# Fitting a minibinder to a helical surface of an AraC family regulator

The surface covered by the binder was mostly helical, with hydrophobic side chains at its center and polar groups and loops around its rim. It belonged to an AraC family transcriptional regulator from Bacillota, possibly a single domain of that protein. All structures here were computed, and every effect on binding is a prediction rather than a measurement.

Target sequence: MNMIESFNQTIDYLESQLTGDIDEKKVAQLSGYSYAMFSRIFSIFTGITLSEYLRYRRMTEAGLELRSSRIKVLDLALKYGYDSPDSFTAAFKSFHVFTPSEVRKGQPFVPFLN

Starting binder, 82 residues: MRIVAIEEVKLEDGSEIFYVVTLEDEDGNRTYAALVQDANDGSYLLLRLDGRPFSTVREITTDEEEVEEAVELFEDLTEEYQ

Folding the sequences together gives this model.
């Protein structure tokens, strides 16, 4: 499998795990590099860290879900791995400028596309 | 996001060699990571760009450690690509 295919398959795996735990051994199997090295390759190509990418993607999907459903903020926080609505709301507001409640009511959110 | 191309580009006069990775998001927007070697002194720059032609530079880095890592990565990619 060439580098293009292995990188893209690894990104697909990461996208499938936005609401779950990422298995570092799976990343290594798919990418052909250790997790640490894949993270560095990702940064060289994209200019952001893998951790930042995942956080941005999670916050974007959360914003989309708020606009497309009636999910409770508590349930959304749990879905994305936060231990409380308050910690989720703080992180969400830090990224999007507006709270989950405000975004649900029509305020914009910041998309970070896959 | 996806890598859609990895290319080696050499200017006609041999003055610079570009190693370019093209990335594409789900809306079709493209960005680029380019490793550029000055053919005269062998030094490298790592560039990150929006769109083609290369009229919009987002970032240039001369951090020696990051550039050295990029050089090793792109060398491995060109060997694999051949």
């Amino acid at each position: 499998m060439n580098m293009i295919e292995s990188f893209n398959q690894t990104i697909d795996y990461l996208e499938s795990q936005l609401t779950g735990d990422i298995d570092e051994k799976k990343v290594a199997q798919l990418s052909g590099y250790s997790y640490a090295m894949f993270s560095r390759i990702f940064s060289i190509f994209t200019g952001i860290t893998l951790s930042e990418y995942l956080r941005y993607r999670r916050m974007t999907e959360a914003g989309l879900e708020l606009r497309s459903s009636r999910i409770k903020v508590l349930d959304l926080a749990l879905k994305y791995g936060y231990d409380s609505p308050d910690s989720f709301t703080a992180a969400f507001k830090s990224f999007h400028v507006f709270t989950p409640s405000e975004v649900r009511k029509g305020q914009p959110f910041v998309p970070f596309l896959n | 996001m996806r890598i859609v191309a990895i290319e080696e580009v050499k200017l006609e006069d041999g003055s610079e060699i570009f190693y370019v990775v093209t990335l594409e998001d789900e809306d079709g927007n493209r960005t680029y990571a380019a490793l550029v070697q000055d053919a005269n002194d062998g030094s490298y720059l790592l560039l990150r760009l929006d769109g083609r032609p290369f009229s919009t530079v987002r970032e240039i880095t001369t951090d020696e450690e990051e550039v050295e890592e990029a050089v090793e990565l792109f060398e491995d990619l060109t060997e694999e690509y051949q």

In the starting model, the binder's strand residues I3, V21, L23 and A33 gathered around the target's F45, joined by L73 and L77 from the binder's helix. At the rim, binder M1 and E26 hydrogen-bonded to target N114. All mutations below were made in the binder.

## L23V, R48E and L73F

With L23V, R48E and L73F in place, the binder was predicted to underperform the starting design by a wide margin. L23 had rested on target F45, R48 had hydrogen-bonded to the backbone of target S43 and I44, and L73 had lain against I41, I44 and F45. The candidate could not be placed reliably on the target, and no single mutation could be blamed.

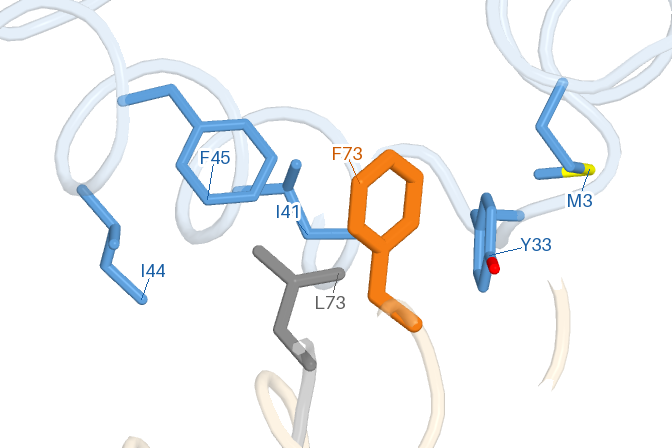
L73F near target M3, Y33, I41, I44 and F45, with the old side chain in gray, the new one in orange and target residues in blue. In every panel, a dashed line is a polar contact in that particular model; the description keeps to bonds found in a majority of the models.

## R48G

R48G appeared highly detrimental to predicted binding. Arginine can reach from the fourth strand to donate hydrogen bonds to backbone carbonyls, here presumably those of target S43 and I44. Glycine offers no such reach and can also loosen a strand. Either effect might explain why no dependable complex emerged.

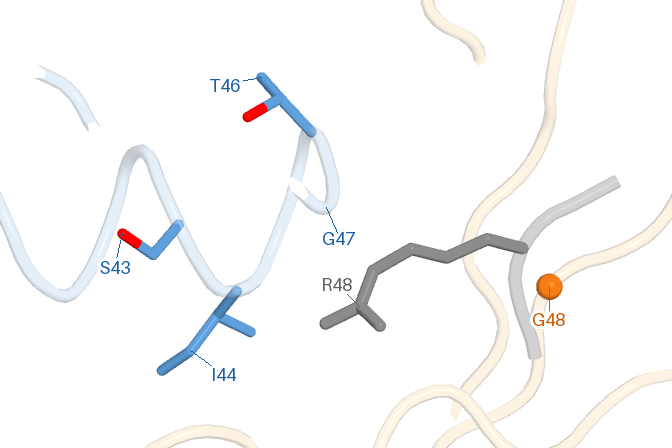
R48G near target S43, I44, T46 and G47.

## L77W

Modeling L77W suggested better binding to the target. Leucine at this helix position had touched target M3 and F45. Tryptophan kept both, reached I4 and F7, and hydrogen-bonded to Y33, while binder F74 also met F45. The broad indole ring probably covered more of the hydrophobic patch, with its NH suited to the tyrosine hydroxyl. This candidate became the best design so far.

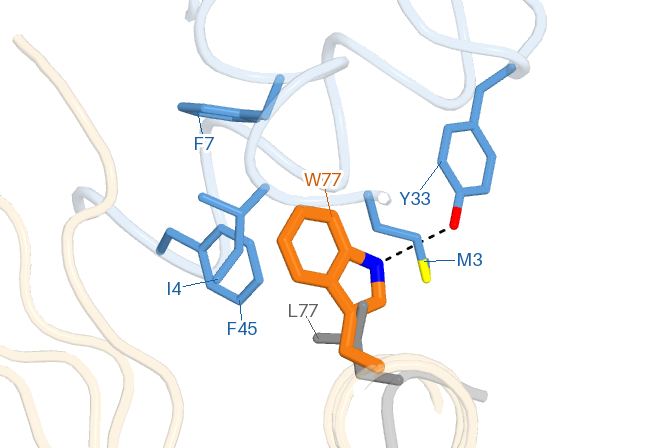
L77W beside target M3, I4, F7, Y33 and F45.

## A33I, R48N and W77L

The next candidate combined A33I, R48N and W77L, and the predicted outcome was a decline in binding. On the third strand, I33 added target T46 to its contact with F45. However, the short N48 made no lasting contact, and L77 gave up I4, F7 and the bond to Y33. Those losses plausibly outweighed the gain, and the tryptophan design was retained.

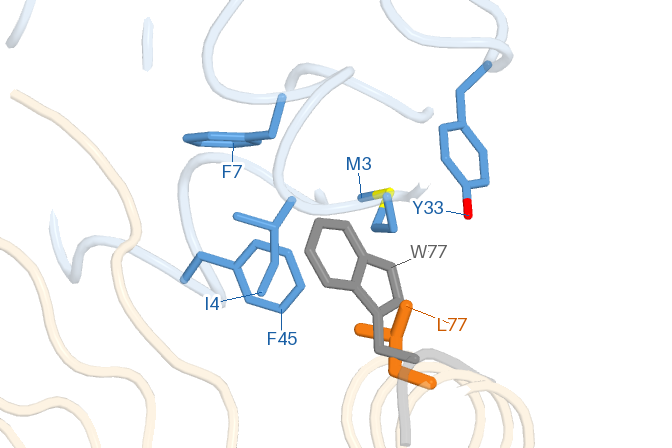
W77L beside target M3, I4, F7, Y33 and F45.

## L46V

With L46V, the binder was expected to hold the target far less firmly. L46, on the fourth strand, had only grazed target I44, yet the candidate had no reliable bound position. So faint a contact did not explain the loss, and leucine may have been supporting the binder's own fold.

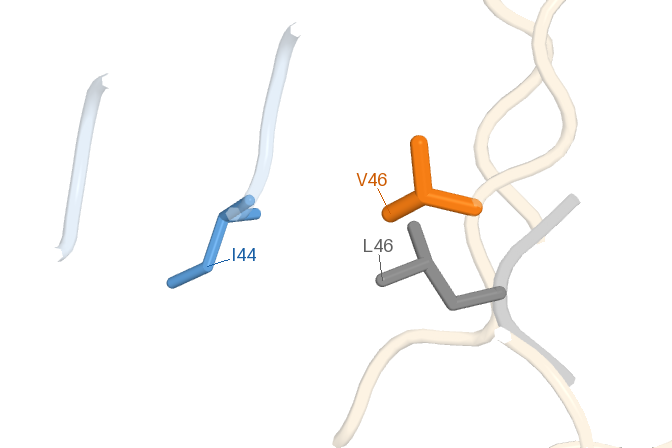
L46V near target I44, with the variant laid onto the earlier design's pose.

## L46I, F74L and W77L

Between the best design so far and the L46I, F74L and W77L candidate, the predicted better binder was the former, by a long way. The mutations reshaped the side chain near target I44 and removed two helix rings that had touched F45. The modeled placement was too uncertain to show new contacts. Both replacements for L46 had been branched next to the backbone, though here that effect could not be separated from the others.

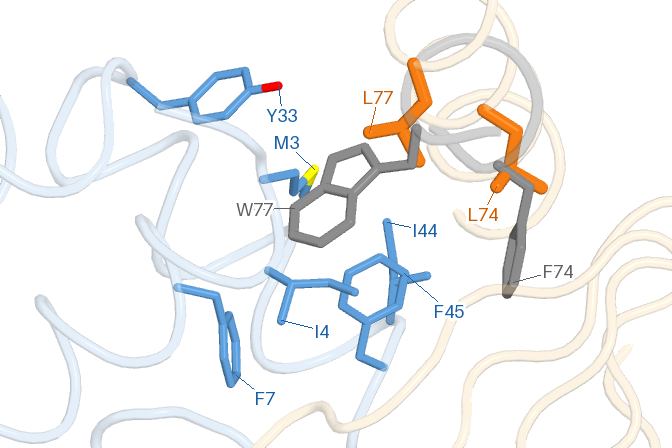
W77L and F74L near target M3, I4, F7, Y33, I44 and F45.

## F74L

With F74L alone in place, the binder appeared in the models to fall short of the best design so far. Leucine still touched target F45, but binder I3 lost that residue, and binder M1 lost T46 and a hydrogen bond to N114. Despite new contacts along the helix, the aromatic ring seemed to seat the binder better.

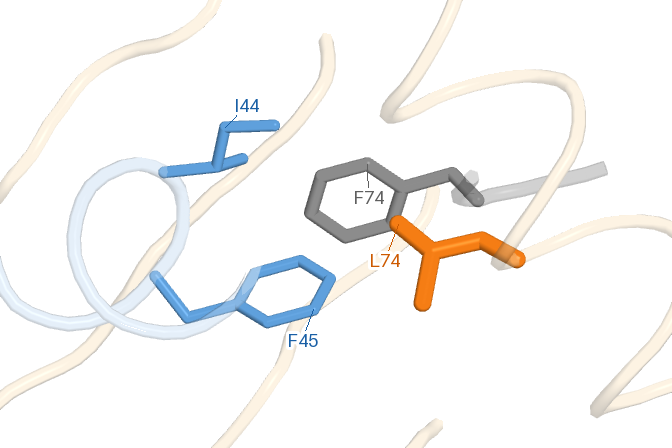
F74L beside target I44 and F45.

## V67Q

V67Q appeared unfavorable for computed binding. Neither side chain at this helix position had a persistent contact with the target. Elsewhere, binder L23 and A33 left target F45 while binder I6 met it. The effect was presumably indirect, and the contacts offered no clear cause.

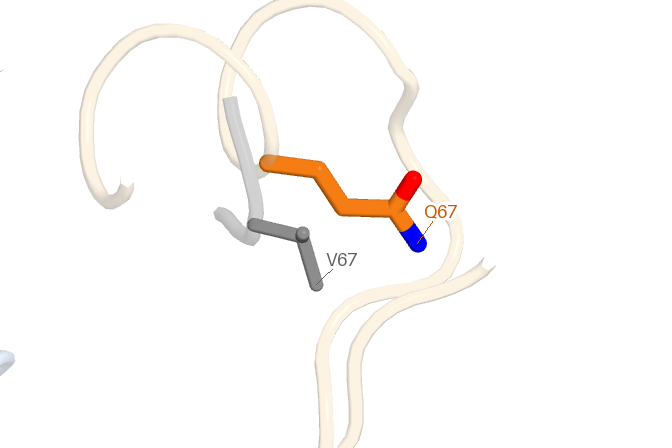
V67Q, with no target residue close enough to be drawn.

## R58Y

Modeling R58Y suggested much poorer binding. From the fifth strand, R58 had hydrogen-bonded to the backbone of target T46. With tyrosine, no trustworthy arrangement of the two proteins was found. The rigid ring probably could not stand in for a long, flexible hydrogen-bond donor.

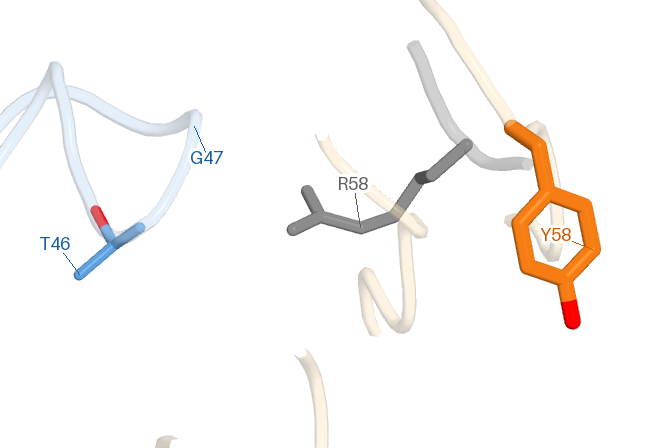
R58Y near target T46 and G47.

## K10E, V67Q and L73F

K10E, V67Q and L73F were introduced together, and the predicted outcome was an improvement. Positions 10 and 67 remained off the interface. F73 kept target I41 and F45, gave up I44 and added M3 and Y33. Binder L46 now packed against I44 and L23 against F7, although binder M1 lost several contacts.

A ring bridging the target's hydrophobic side chains was a plausible cause, but no candidate isolated it. L73F and V67Q had each appeared in a poorer candidate, so context evidently mattered. All three mutations were carried forward.

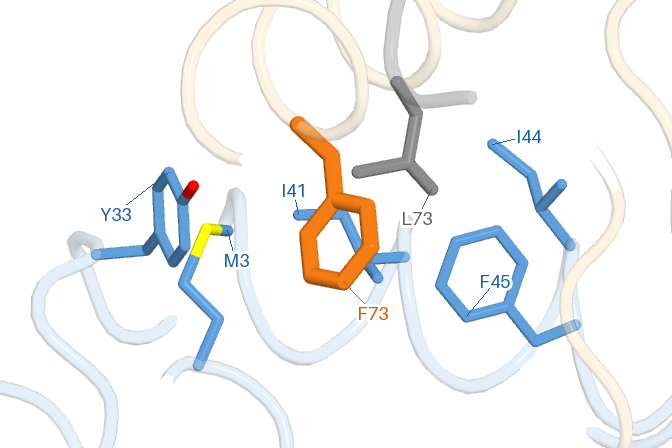
L73F among target M3, Y33, I41, I44 and F45.

## D25Y, E65W and D76I

With D25Y, E65W and D76I, the binder was predicted to hold the target much less firmly. Y25 packed against target N114, which aspartate had only brushed. On the helix, however, W65 lost the salt bridge to target R40, and I76 kept M3 but lost the hydrogen bond to Y33. These polar partners seemed to suit carboxylates better than hydrophobic groups, and the candidate was set aside.

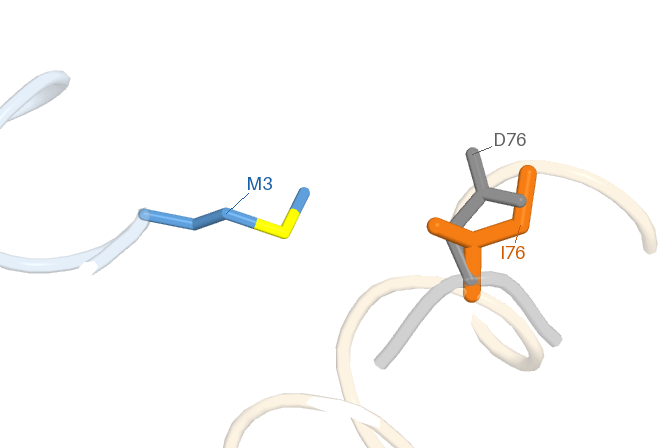
D76I beside target M3, with the old binder laid onto the new pose.

## M1Q, I3L and E26R

Of the best design so far and the M1Q, I3L and E26R candidate, the former was computed to bind better. Q1 and R26 preserved backbone hydrogen bonds to target N114. On the first strand, L3 kept the contacts with target I4, F7 and N8. With the partners unchanged, the contacts did not account for the decline.

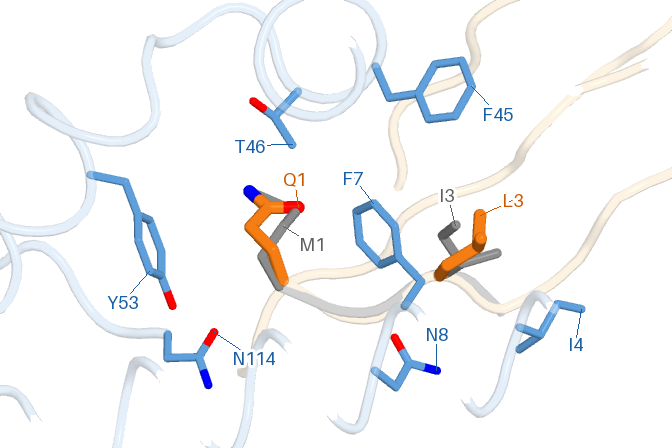
I3L and M1Q near target I4, F7, N8 and N114.

## I60V

With I60V in place, the binder was expected to lag far behind the best design so far. Isoleucine had reached from a loop to target I44. Valine, one carbon smaller, made no stable contact, and binder L23 also lost target F7. The length of this side chain apparently helped to enclose I44.

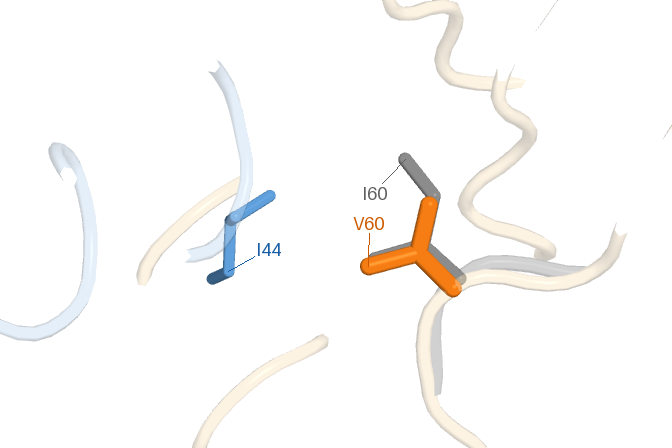
I60V beside target I44.

## E69A

E69A appeared beneficial to predicted binding. Glutamate at this helix position had packed against target M37 and R40 and formed a salt bridge with R40. Alanine kept the packing without the bridge, while binder A70 gained I44 and E72 moved from M37 to Y33. A small, helix-favoring residue may have let the helix settle more snugly, with binder E65 still available to pair with R40. The mutation was kept.

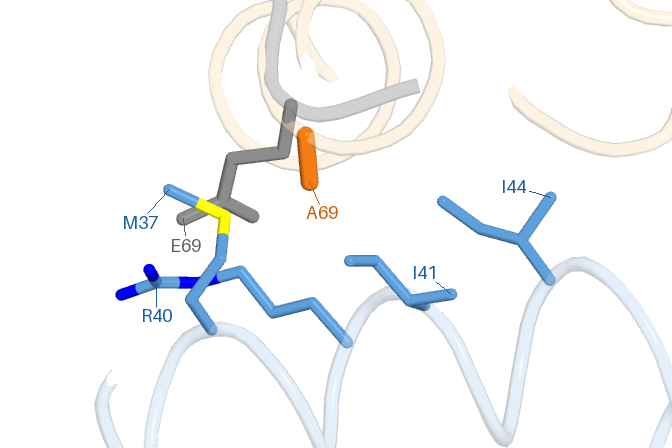
E69A beside target M37, R40, I41 and I44.

## E66F, E72K and E80Q

Modeling E66F, E72K and E80Q suggested far poorer binding. Along the helix, E66 had touched target I44 and E72 had touched Y33, while E80 had lain against N2 and M3 and hydrogen-bonded to the M3 backbone. The candidate yielded no credible complex. Added bulk or the loss of negative charge could have been responsible.

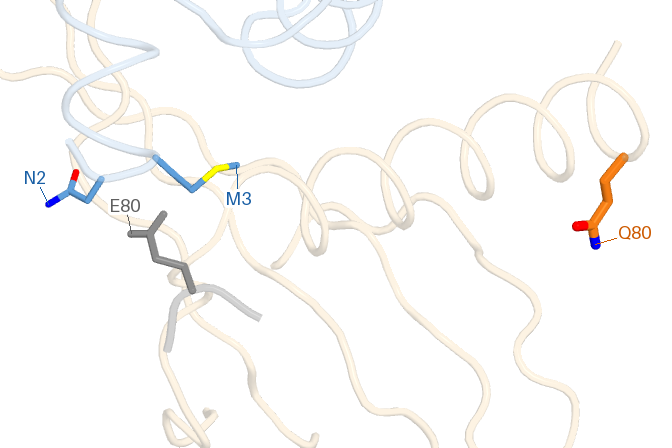
E80Q near target N2 and M3, with the variant laid onto the earlier design's pose.

## W77L

W77L was then made on its own, and the predicted outcome was a decline. By this stage tryptophan touched only target M3, whereas leucine touched M3 and I4, so local contacts did not explain the result. Binder M1 and E26 both lost backbone hydrogen bonds to target N114, hinting that the large ring helped to orient the whole binder. Tryptophan stayed.

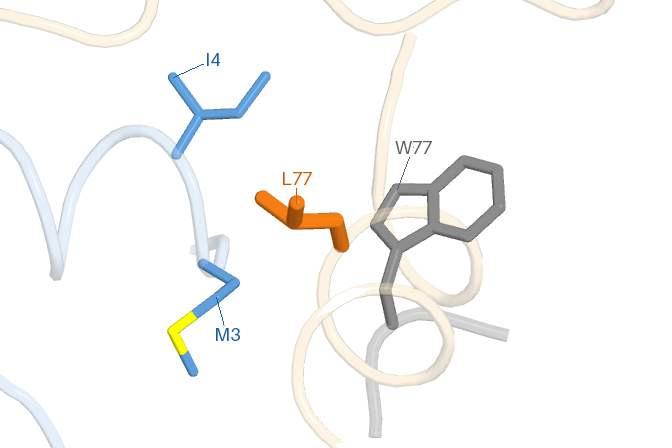
W77L beside target M3 and I4.

## T31R

With T31R, the binder was predicted to hold the target about as firmly as before. Threonine on the third strand had scarcely reached target F45. Arginine packed against T46 and hydrogen-bonded to its backbone, but the cost of ordering and desolvating a long side chain may have canceled the gain. The mutation was not kept.

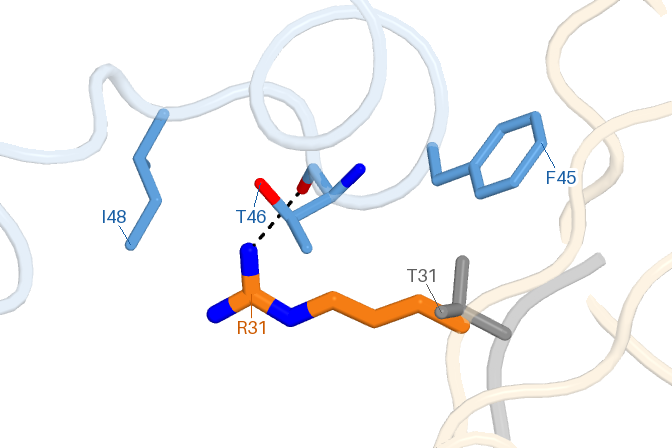
T31R near target F45, T46 and I48.

## D25Y, E26Y and F74R

Between the best design so far and the D25Y, E26Y and F74R candidate, the predictions strongly favored the former. Y25 only skimmed target L113 and N114, and Y26 touched L113 but lost the backbone bond to N114. R74 no longer met F45, and binder I60 and A70 lost I44. A charge was probably ill suited to the hydrophobic site at position 74, although the tyrosines may also have contributed.

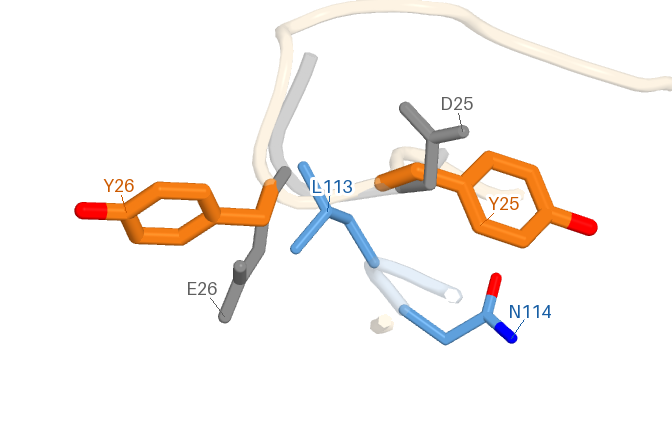
E26Y and D25Y beside target L113 and N114.

## The final design

The best design overall carried K10E, V67Q, E69A, L73F and L77W. It was predicted to bind far better than the starting design, and its interface was modeled with confidence.

Final sequence: MRIVAIEEVELEDGSEIFYVVTLEDEDGNRTYAALVQDANDGSYLLLRLDGRPFSTVREITTDEEEQEAAVEFFEDWTEEYQ

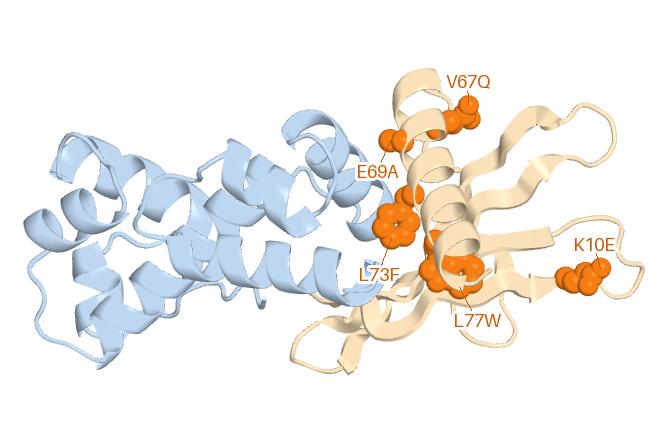
The final complex, with the target in pale blue, the binder in pale orange and side chains that differ from the start as orange spheres.

## What this target wants from a binder

The predictions favored a hydrophobic enclosure for target F45, built from binder I3, V21, L23, A33, F73 and F74, with W77 against target M3. Aromatic rings outperformed leucine at positions 74 and 77, while the support for F73 came only from a combination. Beside target I44, the models preferred L46 and I60 to valine, and alanine suited position 69 facing M37 and R40.

At the rim, they favored R48 for bonding to the target's backbone, and arginine over tyrosine at position 58, although R58 had no steady contact in the final model. Binder E65 paired with target R40, D76 with Y33 and E80 with the M3 backbone, while the backbones of M1 and E26 held N114.

The predictions argued against trimming the side chains around I44, removing either of these arginines and, less certainly, placing a charge beside F45 or exchanging rim carboxylates for bulky hydrophobic groups. An additional hydrogen bond or salt bridge did not by itself mean better predicted binding.